Student: The target is a bacterial DUF86 domain-containing protein: MKPRDLASLVDIIEAARLARSFLAGIAKNNFDSNLMVQSAVIRQIEVMGEATKRLSEEFRNDHPHVPWRKIAGMRDILIHAYDHVDPDEVWNVVTGAMPGLLEQLELLLKSQRLDG

The starting nanobody, numbered sequentially along its chain, is: QLQLVESGGGLVQAGGSLRLSCTASGSTDKMGWFRQGPGKEREFVAVIRDFVGSIYYVDSVKGRFTISRDNAKNTLYLQMNSLKSEDTAVYYCAASEYPFSRTYDYWGKGTRVTVSS

Predicted structure:
């Protein structure tokens, strides 16, 4: 694995962990009224997308079960829609999609460190 | 450019069933069905968001229609059961590529469904 790909993968995982931690113990209705938490979570989703863009094409092609294009594309949408982002969709990304995604990425990272 | 091609429309008796398909030429996230009945405005029917795994229906079709997709085939489906004459419309497939998109950027040409009494 290239050092840049390893560093980028770590950045994606850490951002996902932070986004999930920001929602720990928060109910959906409290999330809807909490612009600071929404902004913090959105920032981490943007970091994930930016780090995904730094991954080599070879690395992404070797792991096609991860939706790299969608993760990168989320960042591009979010930076251009800064006056309004649907909090329901932000919530669903973090609580619905992200746990399974994070598990896949953590296994991928573990396999890369074991293989060298 | 992403292209969407619908199929499966036709003539069916009230109470019958039909399955619509929409094949995309590339990757999509939000995929949905709209319909336009005679003399009516285009209306939303159902949507699936692939990344988050969410599905939503307009109230008038809940319990009768089922949206699904096969990502290996880049194909969206609409299973329509217990069809009524008011379901008569041209059905359009619509899509966007990425999560958080507020629009439907790509549209099919539509497939006609006629429900006879």
């Amino acid at each position: 694995m290239k050092p840049r790909d390893l560093a980028s993968l770590v950045d994606i995982i850490e951002a996902a962990r932070l986004a999930r931690s920001f929602l720990a113990g928060i109910a959906k209705n409290n999330f809807d009224s909490n612009l600071m938490v929404q902004s913090a979570v959105i920032r981490q989703i943007e970091v994930m997308g930016e780090a995904t863009k730094r991954l080599s094409e070879e690395f992404r092609n070797d792991h096609p079960h991860v939706p790299w294009r969608k993760i990168a594309g989320m960042r591009d949408i979010l930076i251009h829609a800064y006056d309004h982002v649907d909090p329901d969709e932000v919530w669903n990304v973090v609580t619905g999609a992200m746990p399974g995604l994070l598990e896949q990425l953590e296994l991928l990272l573990k396999s890369q460190r074991l293989d060298g | 450019q992403l292209q969407l091609v619908e199929s499966g429309g036709g003539l069916v008796q009230a109470g019958g069933s039909l399955r619509l398909s929409c094949t995309a030429s590339g990757s999509t996230d939000k995929m949905g069905w709209f319909r336009q009945g005679p003399g009516k405005e285009r209306e939303f029917v159902a949507v699936i968001r692939d990344f988050v795994g969410s599905i939503y229906y307009v109230d008038s079709v809940k319990g009768r229609f089922t949206i699904s997709r096969d990502n290996a085939k880049n194909t969206l489906y609409l299973q329509m059961n217990s069809l009524k004459s008011e379901d008569t419309a041209v059905y359009y497939c619509a899509a966007s590529e990425y999560p958080f998109s507020r629009t439907y950027d790509y549209w099919g040409k539509g497939t006609r469904v006629t429900v006879s009494s």

Tutor: Every structure and outcome here comes from comparing computed models, not from measurement.

Student: The first round swaps F51W in the binder. How does it fare?

Tutor: It ranks lower. Phe51 nestles among the target's Pro67, Lys70, Ile71, Met74, Val93 and Ala97. Tryptophan gives no reliable pose, so I can only infer that it is too big for this largely hydrophobic pocket.

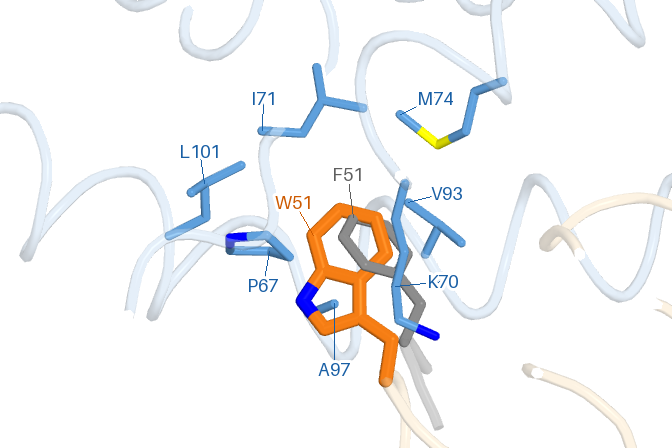
F51W near target Pro67, Ile71, Met74 and Val93, with the old side chain gray, the new one orange and target residues blue. These views use one predicted model apiece and draw its polar contacts as dashes; the text follows the consensus of the predictions, so the two can differ.

Student: What about P99F, in CDR3?

Tutor: Lower too. Pro99 rests against the target's Lys70 and Met74, whereas the variant cannot be placed confidently. A bulky ring may not fit, or the loop may need proline's rigidity.

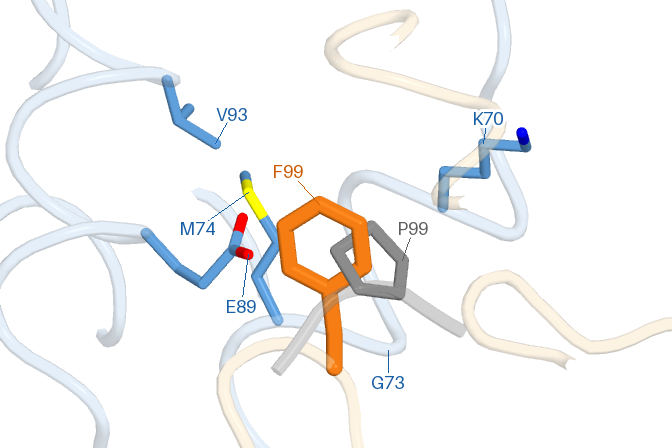
P99F beside target Lys70, Gly73 and Met74.

Student: And V52F?

Tutor: That ranks lower, leaving the start as the current lead. Val52 touches the target's Asn92 and Val93. The pose with phenylalanine is uncertain, perhaps because there is little room against that helix.

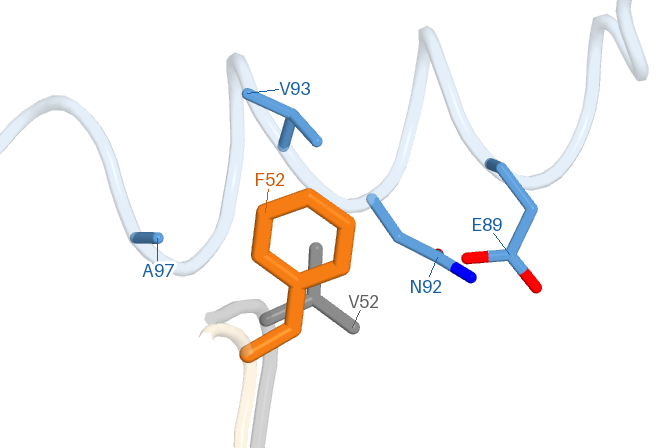
V52F beside target Glu89, Asn92 and Val93.

Student: What does F100L do?

Tutor: It ranks higher and becomes the current lead. Leucine gives up the ring's contacts with target Ile45 and Ile77, among others, but keeps Met74, Leu78 and Val90 and adds a backbone hydrogen bond with Asp86. Binder Arg49 gains salt bridges to target Asp86 and Glu89, and binder Arg102 a backbone bond with target His84. The smaller side chain may let the loop settle better.

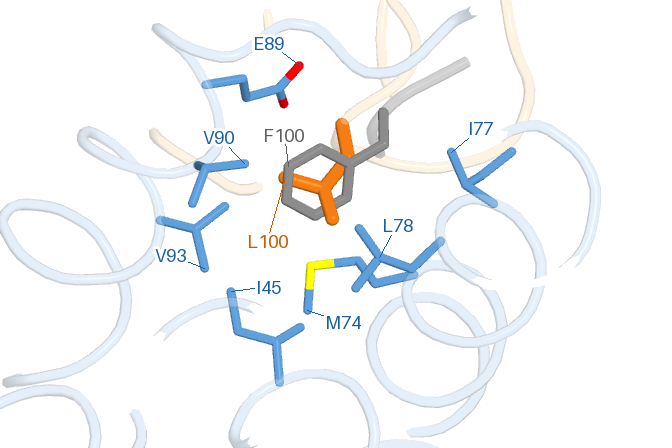
F100L among target Ile45, Met74, Leu78 and Val90.

Student: How about Y98N?

Tutor: It ranks about the same, so Tyr98 stays. Tyrosine hydrogen-bonds to target Arg69 and lies against Gly73, while asparagine bonds to the Gly73 backbone and touches Ile77. The exchange seems roughly even.

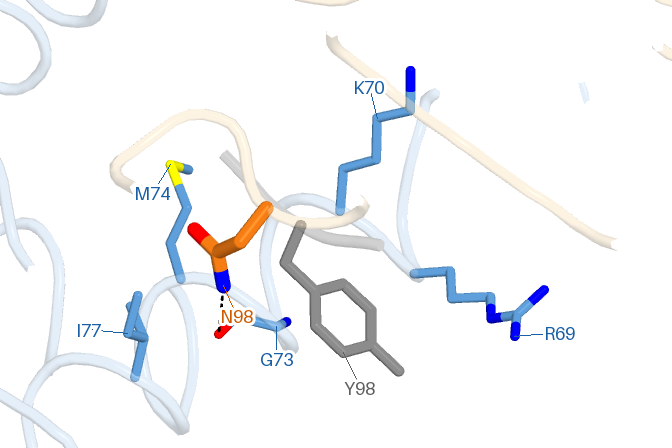
Y98N near target Arg69, Gly73 and Ile77.

Student: What happens with S27E, in CDR1?

Tutor: The design ranks higher, and the swap is kept. Ser27 only grazes target Arg69. The longer, negatively charged glutamate forms a salt bridge with it and leans on Lys70, complementing this basic patch.

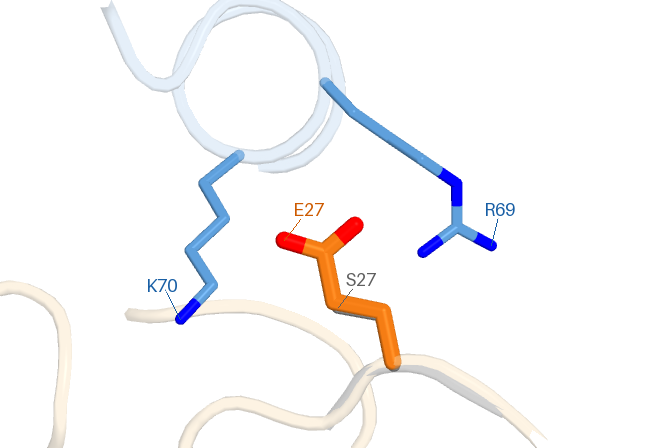
S27E beside target Arg69 and Lys70.

Student: And V52S?

Tutor: This ranks higher and joins the current lead. Serine keeps valine's contacts with target Asn92 and Val93 and adds a hydrogen bond to Glu89. That apparently outweighs losing the salt bridge from binder Glu97 to target Arg69.

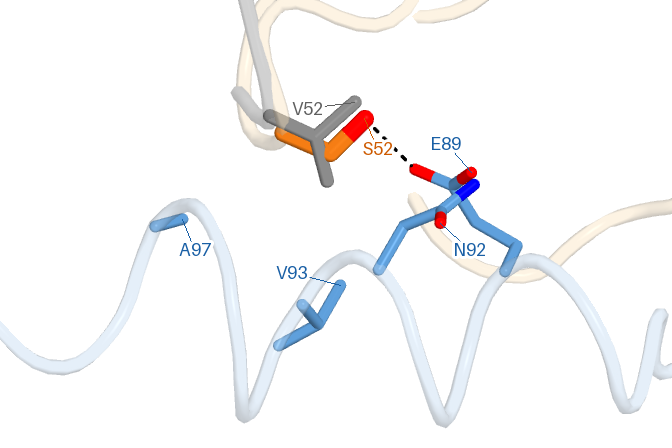
V52S beside target Glu89, Asn92 and Val93.

Student: Where does R49N land?

Tutor: Far lower. Arg49 pairs with the target's acidic Asp86 and Glu89, but the shorter, neutral asparagine manages only a hydrogen bond to Glu89. Binder Asp50 also loses its salt bridge to target Lys70. The missing charge pairs are the likely cost.

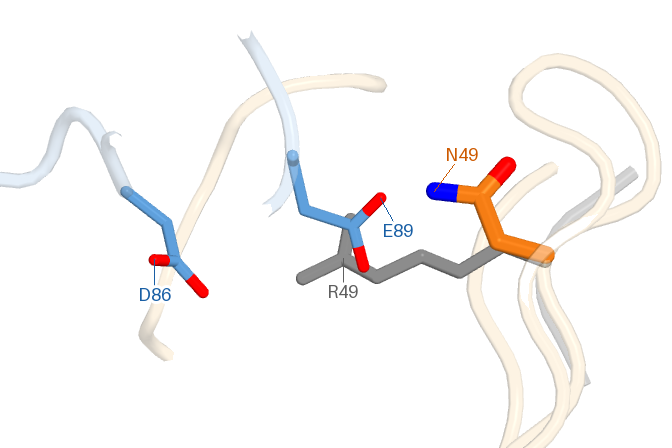
R49N facing target Asp86 and Glu89.

Student: What about L100K?

Tutor: It ranks far lower. Leu100 sits among the target's Met74, Leu78, Val90 and Val93. No trustworthy pose emerges with lysine, presumably because burying a charge among those nonpolar side chains is costly.

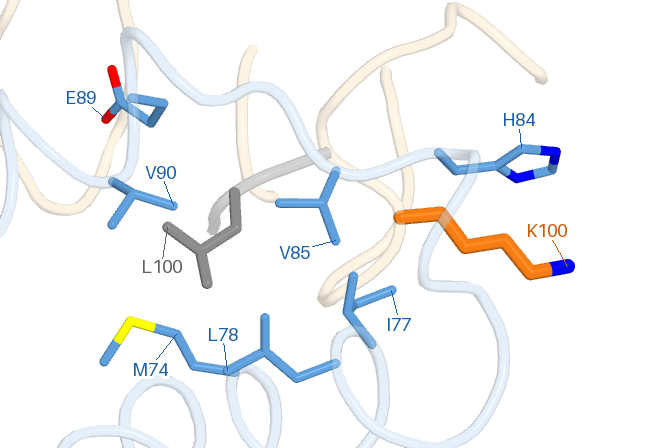
L100K laid onto the earlier design's pose, near target Met74, Leu78 and Val90.

Student: And L100F, restoring the ring?

Tutor: Far lower than the current lead. Phenylalanine keeps leucine's contacts, including the backbone bond with target Asp86, and even reaches Ile45. The contacts don't explain the drop, though crowding is possible.

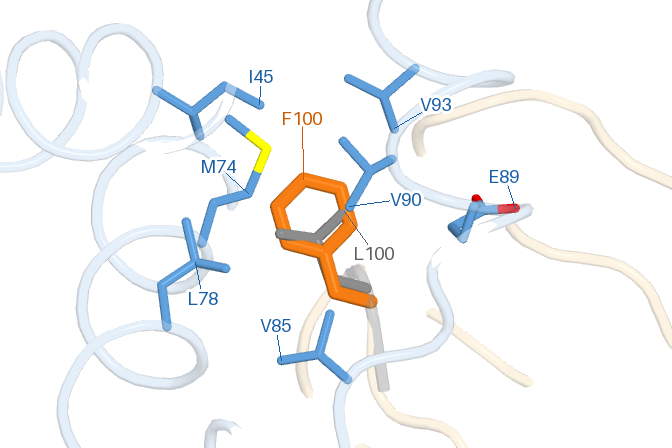
L100F among target Ile45, Met74, Leu78 and Val93.

Student: How does P99E do?

Tutor: This swap ranks far lower. Proline's packing against target Lys70 and Met74 disappears. Glutamate touches Val93 instead and lies near the target's Glu89, where the negative charges probably repel. New salt bridges elsewhere do not compensate.

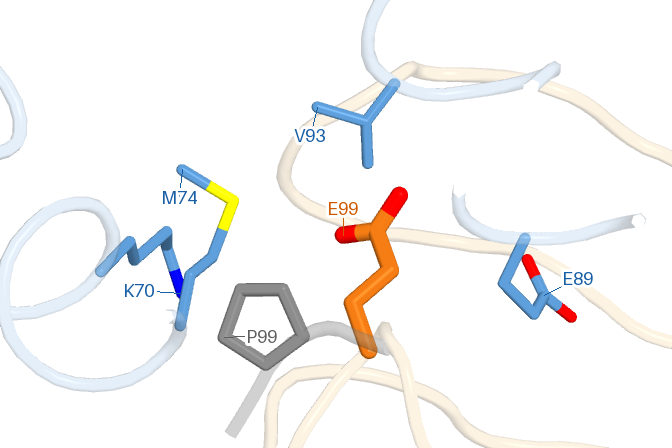
P99E near target Lys70, Met74, Glu89 and Val93.

Student: And P99S, at the same position?

Tutor: Also far lower. Serine still touches target Met74 but not Lys70, which also loses its salt bridge with binder Asp29. Since aromatic, acidic and small polar replacements all fall behind, proline may be holding the loop in shape.

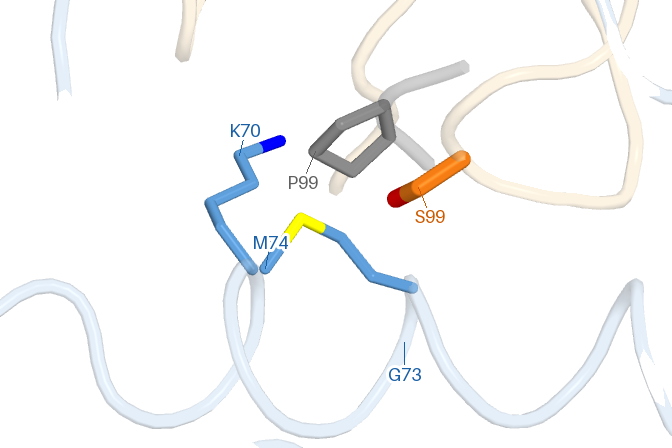
P99S beside target Lys70, Gly73 and Met74.

Student: What comes of S52K?

Tutor: It ranks far lower. Ser52 hydrogen-bonds to target Glu89, and although lysine could in principle pair with that acid, the model finds no dependable placement. The side chain may simply be too long.

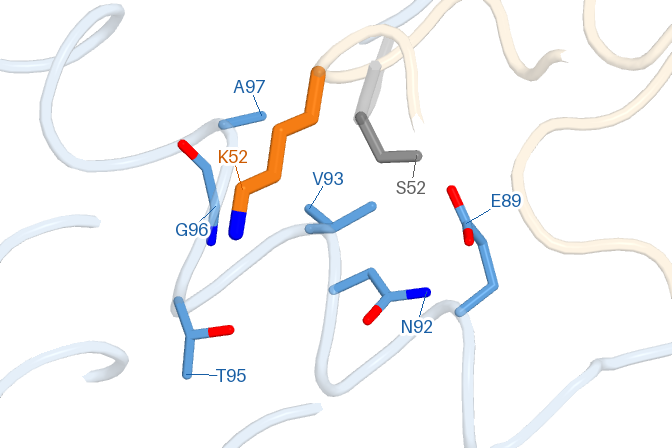
S52K laid onto the earlier design's pose, near target Glu89, Asn92 and Val93.

Student: How about R49L?

Tutor: The variant ranks far lower. Leucine touches target Glu89 but cannot replace arginine's salt bridges to it and Asp86. Together with the asparagine result, this suggests that the position needs positive charge and reach.

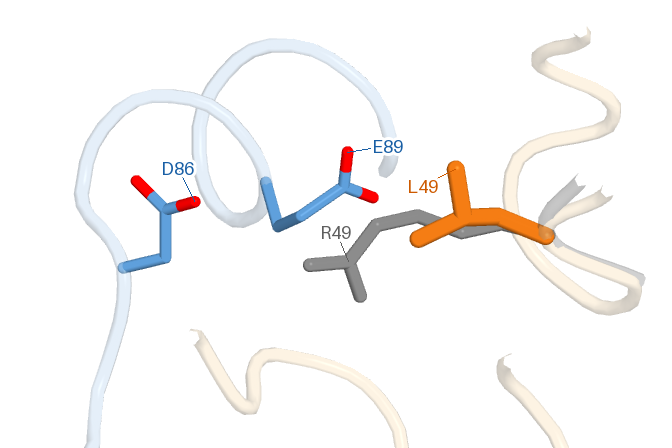
R49L facing target Asp86 and Glu89.

Student: What does the round with S52L show?

Tutor: A far lower ranking. Leucine still contacts target Asn92 and Val93 but lacks the hydroxyl that bonds to Glu89. Binder Arg49 also parts from target Asp86, and binder Phe51 from target Ile71, so the bulk may displace its neighbours.

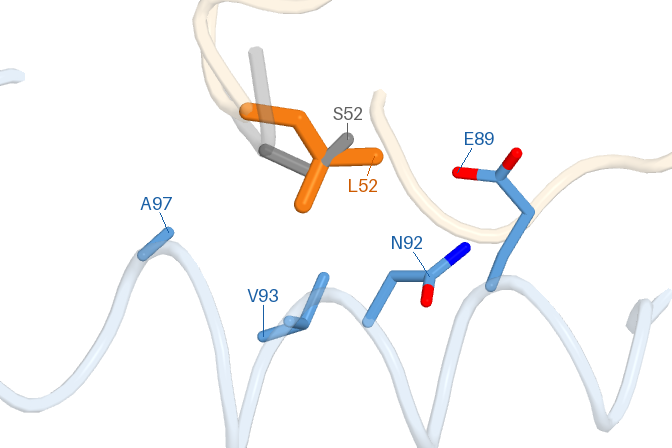
S52L beside target Glu89, Asn92 and Val93.

Student: And K30A?

Tutor: It ranks higher and is carried forward. Neither lysine nor alanine makes lasting contact with the target, so the effect is probably indirect. Binder Glu97 regains its salt bridge to target Arg69, and two like-charge encounters vanish: binder Asp29 with target Glu89, and the binder's own Arg69 with target Lys70.

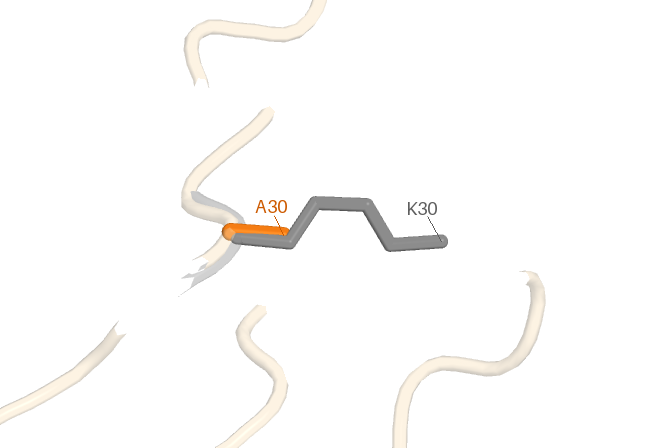
K30A, with no target residue close enough to be drawn.

Student: What about S52V, returning to valine?

Tutor: That ranks lower, so serine stays. Packing against target Asn92 and Val93 survives, but the hydrogen bond to Glu89 goes. The binder's Arg49, Ser54 and Tyr56 also lose their respective links to target Asp86, Glu89 and Asn92. Serine seems to support a wider polar network.

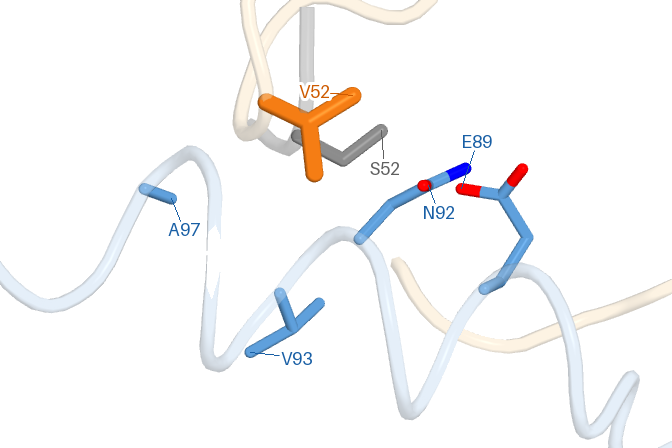
S52V beside target Glu89, Asn92 and Val93.

Student: How does T28S compare?

Tutor: It ranks about level, and Thr28 is retained. Both residues hydrogen-bond to target Lys70 through their backbone, which may be why the methyl group matters little. Binder Glu27 loses its salt bridge to target Arg69, without evident cost here.

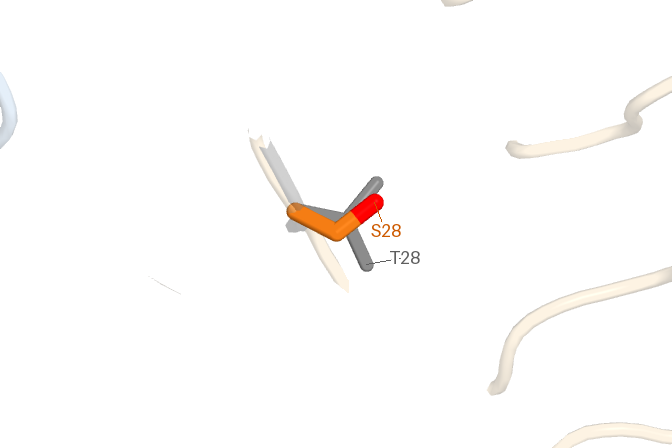
T28S, with no target residue close enough to be drawn.

Student: And D29I?

Tutor: It ranks far lower. Asp29 forms a salt bridge with target Lys70, while isoleucine finds no stable partner. Binder Glu27 and Thr28 lose their contacts with that lysine too, suggesting that the aspartate helps anchor CDR1.

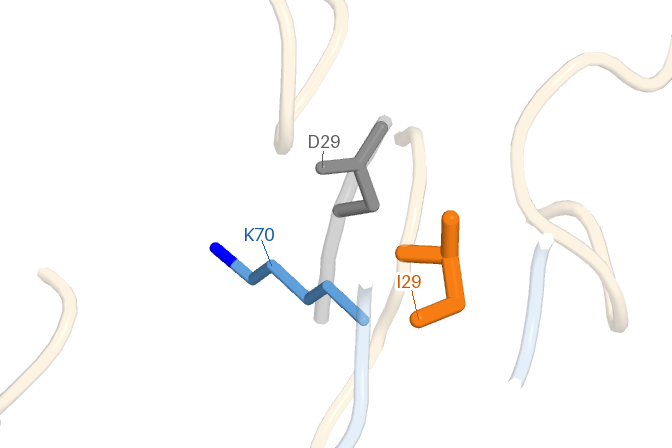
D29I beside target Lys70.

Student: Which design is best overall?

Tutor: The one carrying S27E/K30A/V52S/F100L, which ranks far higher than the start and has a confidently predicted interface: QLQLVESGGGLVQAGGSLRLSCTASGETDAMGWFRQGPGKEREFVAVIRDFSGSIYYVDSVKGRFTISRDNAKNTLYLQMNSLKSEDTAVYYCAASEYPLSRTYDYWGKGTRVTVSS

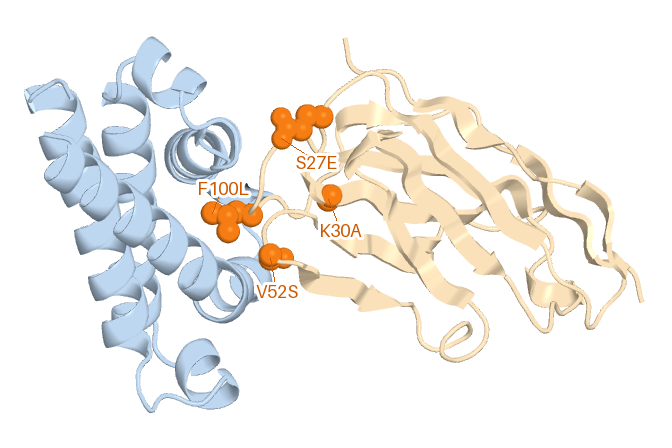
The whole final complex, with the target pale blue, the binder pale orange and the side chains of S27E/K30A/V52S/F100L as orange spheres.

Student: So what does this target want from a binder?

Tutor: The predictions favor a closely fitted hydrophobic centre with complementary charges on either side. In the centre, the binder's Phe51, Pro99 and Leu100 cover the helical surface around target Met74. Position 51 does better with phenylalanine than tryptophan, 99 prefers rigid proline, and 100 prefers leucine to a ring or a charge.

On one side, the target's Arg69 and Lys70 favor acidic partners, supplied by binder Glu27, Asp29, Asp50 and Glu97. On the other, target Asp86 and Glu89 favor the binder's long, positive Arg49, with a small hydrogen-bonding serine at 52. Alanine is preferred to lysine at binder position 30, while 28 and 98 tolerate the swaps tried.

The models argue against adding bulk at 51, 52 or 100, replacing Pro99, putting charge into the hydrophobic centre, and removing the charges of Asp29 or Arg49.